Minibinder replacements against a ThuA-like domain-containing protein from Sphingobacteriaceae

Target sequence: MYKVKQFIPFILLASIFFSFNTSCQGKSKKTSVLVFSLTKGYRHSSIPAGITAIKKLGTENGFQVDATEDAAAFTAENLKNYKLLVFLSPTGTDVFNADQKAALKEYINKGGALVGIHAATDFSYEWEWYGKMIGGYFESHPNVQEIKLDIVMPQNKMVKGLPQPWMHKDEWYNFKNFNRDVKVLIKADETSYKGGNMKNDHPISWYHEFDGGKVFYTAMGHTKECFVDPLFIKHLWAGMKWAMN

Starting binder sequence: QFRFNPDLRQKLRDLQQAARQVKKDPNAENRQQVRHIAHEALQMLDEQARRSGQSGDADVNKLRDLLQQIQHQADDDDLDQLERLAQEAASM

Computed backbone of the complex, before any changes:
Amino acid sequence: MYKVKQFIPFILLASIFFSFNTSCQGKSKKTSVLVFSLTKGYRHSSIPAGITAIKKLGTENGFQVDATEDAAAFTAENLKNYKLLVFLSPTGTDVFNADQKAALKEYINKGGALVGIHAATDFSYEWEWYGKMIGGYFESHPNVQEIKLDIVMPQNKMVKGLPQPWMHKDEWYNFKNFNRDVKVLIKADETSYKGGNMKNDHPISWYHEFDGGKVFYTAMGHTKECFVDPLFIKHLWAGMKWAMN
Amino acid sequence: QFRFNPDLRQKLRDLQQAARQVKKDPNAENRQQVRHIAHEALQMLDEQARRSGQSGDADVNKLRDLLQQIQHQADDDDLDQLERLAQEAASM
């Protein structure tokens, strides 16, 4: 009795701890994510909360996170070090010069991954390739409101297990120049709030394979509270995982 | 030398006046009026630039950025910045 019980509990505890540590080390050691949040236009106060949330995902899932507000990071040499680029509410027109635009295009052409959050559609209006890549441009928004979100592809990994209906409070962009080739994951129900103008065909989150790479976008992320919301973080992380794979 | 037409320049002066009203009384209706006027000005700007074949003009891009910033700034607590952006737009 005593000899079997003493060895079994100790071995099981060591195996569990070893297996967990080995999985983390083997998966994450070279994976790096770059978070980009340069604001030449409006600066969202949620940017620090978003960086914190993505760094927390990195700690929990074994990847490193660099954050920058410097467009000079966009060189072919630097971008090749990143499995994923996260455009966290950057803003402005003419932010990237010609070489930086070429570096981003090359990154995507070579199978790079990009996640856009919220104001990533309020960025680079002068660059048609960017608009098609991110999926559209910000046009206008009403005040912050709680709305009903409709899950369009409920079996897709990026939305599986999210509530239907999903009631969420945020700042809801209307879009122009929407790329209709994207795959829509979530739509806004325009009957649930005031200020939608997309004739109740209102994408909120979408993805596509574009120009050799993978791109995921969500319009959510205006508020600090969004970045500690477990449902939003679940959705964001699922989009990041899809883009990186 | 792109020149904004008189209707657009009047809309930009209306925007400046609406921004001043938010500064005097920062309520939801006044903030919405700024967003509405800025959005209308953007539509007028893009239409004028398209008709003249100058959608990529540097002054067009600068004014577009100002008007997009004003839409966001209308709901921000920094009302001095809202007024400064609206003044800069109106002075173009």

Every structure and outcome here is computed, so all statements about binding are predictions rather than measurements.

Mutant 1. With phenylalanine in place of Arg64 and serine in place of Gln71, both in helix 3, the binder ranks far lower than the parent sequence. In the parent, Arg64 rests against target Tyr125, while Gln71 lies over target Phe138 and Ser140 and hydrogen-bonds to the backbone of Glu139. Serine may be too short to do the same, but the mutant has no reliable bound model, and the two effects cannot be separated.

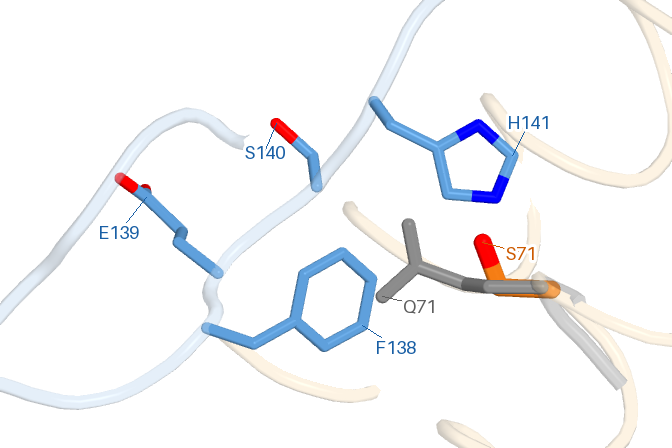
Serine in place of Gln71, overlaid on the parent pose near target Phe138, Glu139, Ser140 and His141, with the old side chain gray, the new one orange and target residues blue. In every panel, a dashed line is a polar contact in that particular model; the text counts only contacts that most of the models share.

Mutant 2. Asparagine in place of Gln68, in helix 3, ranks higher and becomes the parent sequence. Glutamine hydrogen-bonds to target Tyr125 and presses against both that ring and Phe138. Asparagine, one methylene shorter, keeps the hydrogen bond and the Phe138 contact but no longer packs against Tyr125. The shorter amide may fit this aromatic patch more easily, although the contacts alone do not explain the gain.

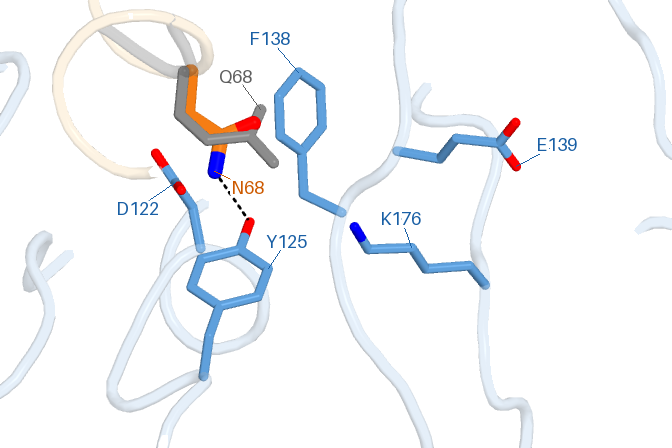
Asparagine in place of Gln68, with target Asp122, Tyr125, Phe138, Glu139 and Lys176.

Mutant 3. Glycine in place of Asp75, at the end of helix 3, ranks lower. Aspartate sits near the like charge of target Glu171, so removing it might look helpful. Glycine, however, makes no lasting contact, and a hydrogen bond from the backbone of binder Gln71 to target His141 disappears. A flexible glycine may loosen the end of the helix enough to outweigh any relief from repulsion.

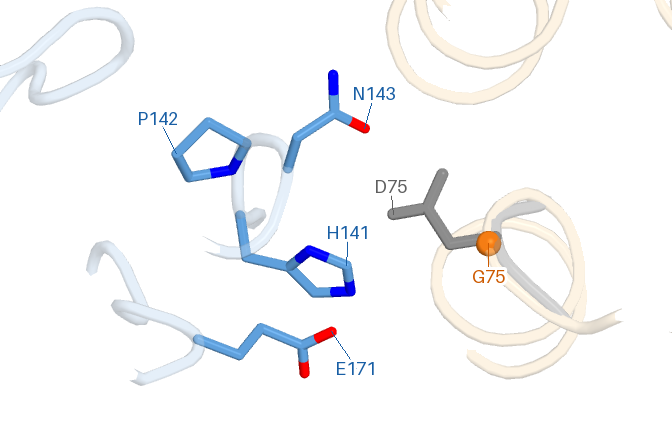
Glycine in place of Asp75, with target His141, Pro142, Asn143 and Glu171.

Mutant 4. Histidine in place of Arg35, in helix 2, puts the binder far lower in the ranking. Arginine hydrogen-bonds to the backbone of target His141 and stretches along the loop formed by His141, Pro142 and Asn143. Histidine retains the hydrogen bond but loses the packing, and binder Asp76 also stops packing against target Tyr42. The length of arginine therefore seems to matter as well as its ability to donate a hydrogen bond.

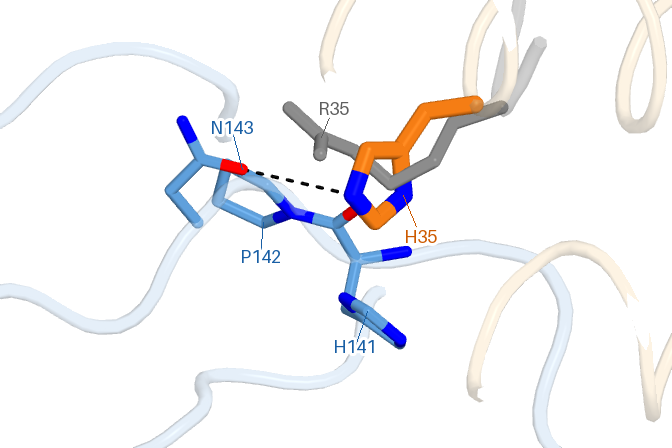
Histidine in place of Arg35, with target His141, Pro142 and Asn143.

Mutant 5. The binder with glutamine in place of Asp65 and tyrosine in place of Gln71 ranks far lower. In the parent sequence, Asp65 on helix 3 sits against target Thr93 and hydrogen-bonds to both its side chain and its backbone, a role well suited to a compact carboxylate. Glutamine is longer and neutral, and tyrosine removes the amide at position 71. Either could be responsible, and no dependable pose emerges to show what happens.

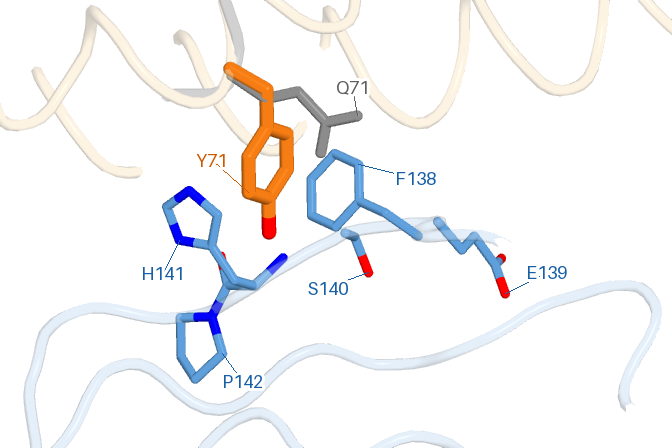
Tyrosine in place of Gln71, overlaid on the parent pose near target Phe138, Glu139, Ser140, His141 and Pro142.

Mutant 6. Tyrosine in place of Gln71, this time with methionine in place of Asp75, also ranks far lower. Tyrosine covers target Phe138, Ser140 and His141 and hydrogen-bonds to the His141 backbone, but the bond to the Glu139 backbone is gone. Methionine removes the charge near target Glu171 and only grazes Asn143. Binder Arg35 gains hydrogen bonds along the target's His141 to Asn143 loop, while binder Asn68 loses its bond to target Tyr125 and binder Asp76 its packing on target Tyr42. The pair appears to shift the interface, with the new contacts failing to make up for the old.

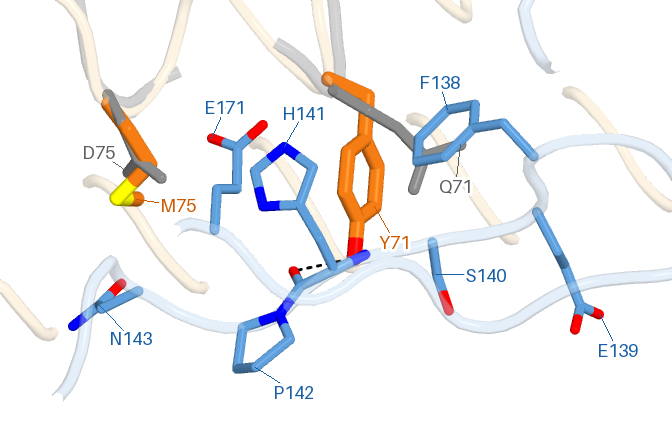
Tyrosine in place of Gln71 and methionine in place of Asp75, with target Phe138 to Asn143 and Glu171.

Mutant 7. With valine in place of His72, in helix 3, the design ranks far lower. Histidine nestles among target Tyr42, Phe138 and Tyr173 and hydrogen-bonds to Asp122 and His141, so its ring serves both the aromatic and the polar parts of this pocket. Valine is short and cannot hydrogen-bond through its side chain. That probably explains why the prediction finds no convincing way to seat the mutant.

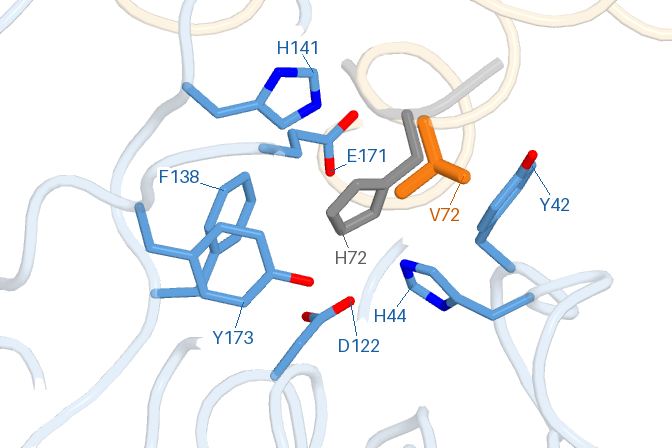
Valine in place of His72, overlaid on the parent pose among target Tyr42, His44, Asp122, Phe138, His141, Glu171 and Tyr173.

Mutant 8. Isoleucine in place of Gln71 ranks far lower than the parent sequence. It still packs against target Phe138, but loses the Ser140 contact and the hydrogen bonds to Glu139 and His141. A new bond from binder Arg35 to target Asn143 does not compensate. As the only replacement in this mutant, it suggests that hydrophobic contact is not enough at position 71.

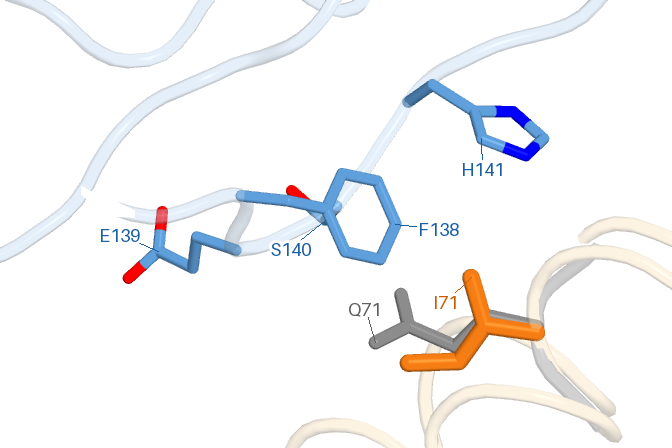
Isoleucine in place of Gln71, with target Phe138, Glu139, Ser140 and His141.

Mutant 9. Leucine in place of His39 together with glutamate in place of Gln69 ranks far lower. In the parent, His39 on helix 2 hydrogen-bonds to target Glu139 and lies against Glu139 and Ser140, while Gln69 on helix 3 touches target Gly41. Leucine offers the Glu139 carboxylate no partner, and glutamate adds a negative charge. The bound arrangement is too uncertain to interpret, and this mutant alone cannot tell the two effects apart.

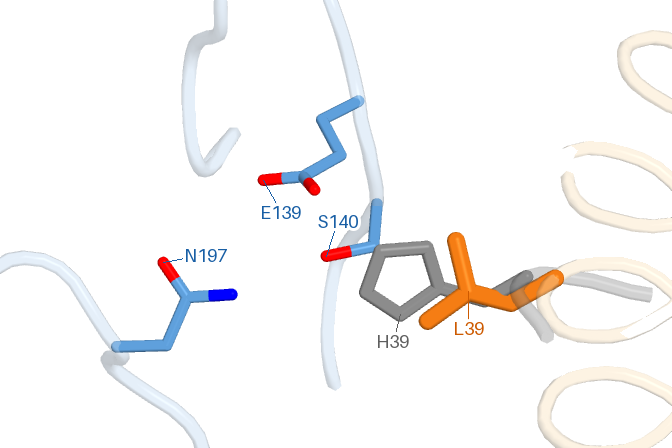
Leucine in place of His39, with target Glu139, Ser140 and Asn197.

Mutant 10. With phenylalanine in place of Gln43 and histidine in place of Asn61, the ranking is about unchanged, and the parent sequence is kept. Gln43 on helix 2 only brushes target Glu139, and phenylalanine makes no stable contact. On helix 3, Asn61 touches only target Thr93, whereas histidine also reaches Asp94 and Glu126 and hydrogen-bonds to Asp94. Either these added contacts are worth little or the phenylalanine offsets them.

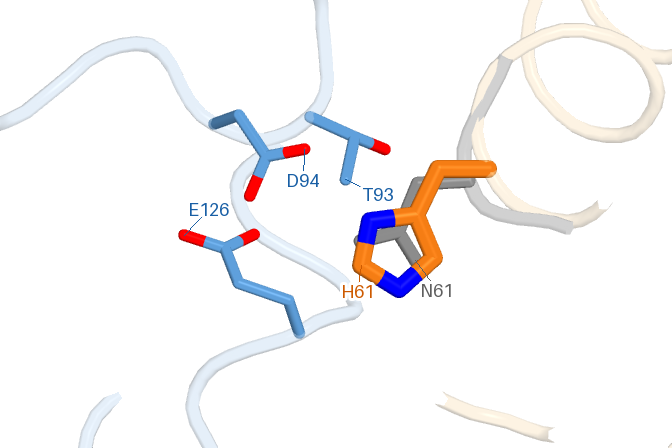
Histidine in place of Asn61, with target Thr93, Asp94 and Glu126.

Mutant 11. Valine in place of Gln71 ranks far lower. It scarcely reaches target Phe138 and His141 and makes none of glutamine's hydrogen bonds. Binder Arg35 again gains a bond to target Asn143, but binder His39 and Asn68 lose theirs to target Glu139 and Tyr125. Valine, isoleucine and tyrosine all miss the Glu139 backbone, which suggests that this strand needs a polar group at the distance glutamine provides.

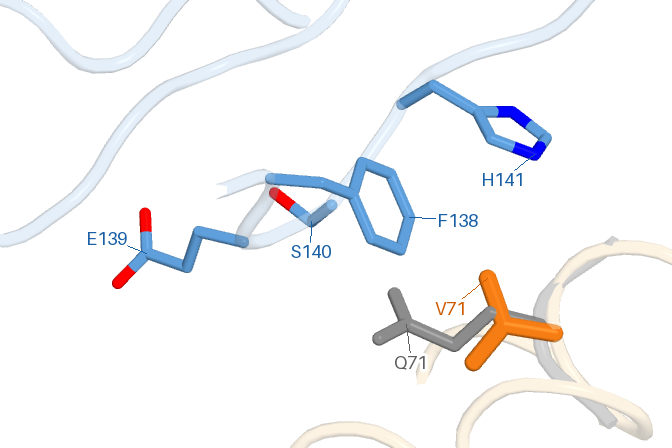
Valine in place of Gln71, with target Phe138, Glu139, Ser140 and His141.

Mutant 12. The combination of histidine in place of Arg35 and glycine in place of His39 ranks far lower. It has no trustworthy bound model. Histidine at position 35 is already costly alone, as mutant 4 shows, and glycine removes the side chain that meets target Glu139 and Ser140. Helix 2 probably loses much of its hold, although the share due to glycine is unknown.

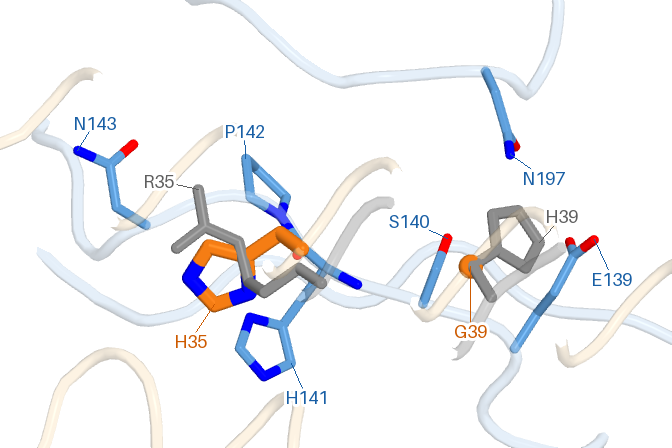
Histidine in place of Arg35 and glycine in place of His39, with target Glu139 to Asn143 and Asn197.

Mutant 13. Histidine in place of Asn68 with lysine in place of His72 ranks lower. His68 keeps the hydrogen bond to target Tyr125 and packs against both Tyr125 and Phe138, much as the original glutamine does. Lys72 stays among target Tyr42, Phe138 and Tyr173, adds contact with His44, forms a salt bridge with Asp122 and hydrogen-bonds to Tyr173, but loses the bond to His141. The smaller drop than with valine suggests that a long polar side chain can partly substitute in this pocket. The loss could come from either replacement.

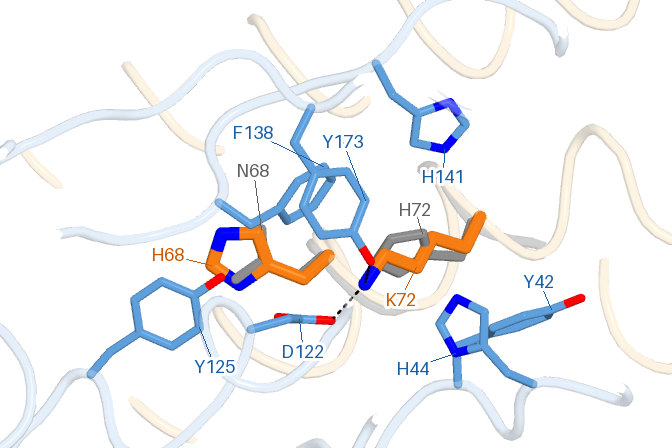
Histidine in place of Asn68 and lysine in place of His72, with target Tyr42, His44, Asp122, Tyr125, Phe138, His141 and Tyr173.

Mutant 14. With glutamate in place of Ala28 and histidine in place of Asn61, the binder ranks higher, and both replacements pass into the parent sequence. Ala28 on helix 2 has no steady partner, whereas glutamate is long enough to lie against target Asn143. His61 again extends from target Thr93 to Asp94 and Glu126, with a hydrogen bond to Asp94. Since the same histidine brings no net gain in mutant 10, Glu28 may contribute, but neither replacement is tested alone.

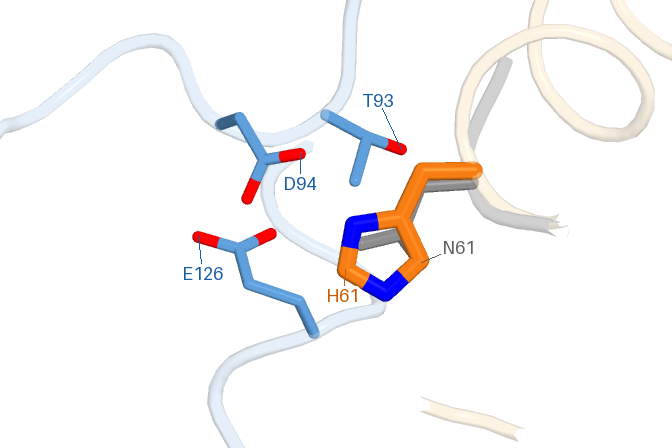
Histidine in place of Asn61, with target Thr93, Asp94 and Glu126.

Mutant 15. Glutamate in place of Gln69 ranks about level with the parent sequence and is not carried forward. Both side chains lie against target Gly41 and Tyr42, so shape seems to matter more than charge here. This tolerance points to leucine at position 39 as the likelier cause of the drop in mutant 9, although the parent differs between the two.

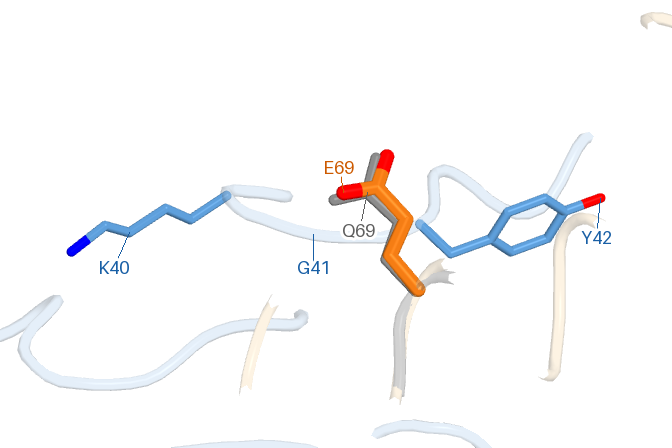
Glutamate in place of Gln69, with target Lys40, Gly41 and Tyr42.

The best design overall is mutant 14, which carries glutamate in place of Ala28, histidine in place of Asn61 and asparagine in place of Gln68. It ranks far higher than the starting binder, and its interface is predicted with confidence.

Final binder sequence: QFRFNPDLRQKLRDLQQAARQVKKDPNEENRQQVRHIAHEALQMLDEQARRSGQSGDADVHKLRDLLNQIQHQADDDDLDQLERLAQEAASM

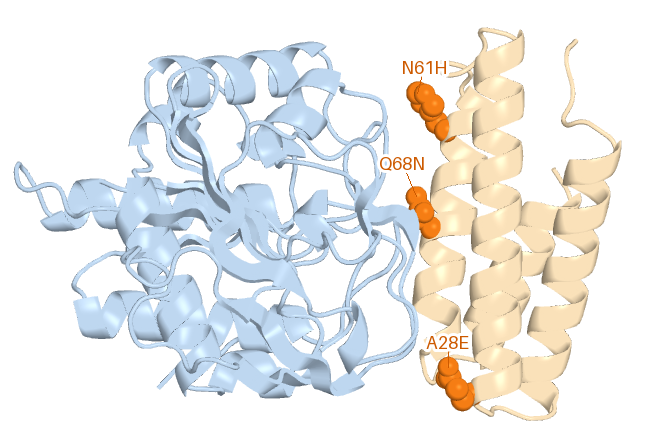
The whole final complex, with the target pale blue, the binder pale orange and the side chains that differ from the start as orange spheres.

The predictions favor a binder that meets the target's Phe138 to Asn143 stretch and the neighboring aromatic pocket with polar side chains of the right reach. Three binder positions have the clearest support: histidine at 72 to fill the pocket and bond to target Asp122 and His141, glutamine at 71 to bond to the target's Glu139 backbone, and arginine at 35 to lie along target His141 to Asn143. Asparagine is preferred to glutamine at 68, beside target Tyr125. Binder His39 probably matters as a partner for target Glu139.

Around this core, the best model has binder Glu28 against target Asn143, His61 bonded to target Asp94, Arg64 against target Tyr125, Asp65 bonded to target Thr93, Asp46 paired with target Lys176, and Gln73 and Asp76 against target Tyr42. Their individual contributions are not isolated. Binder position 69 accepts glutamine or glutamate.

The predictions disfavor branched hydrophobic residues at binder positions 71 and 72, histidine at 35, and glycine at 75, even though that glycine removes a like-charge pairing. They also give little reward for new contacts that come at the expense of the existing hydrogen bonds to target Glu139, His141 and Tyr125.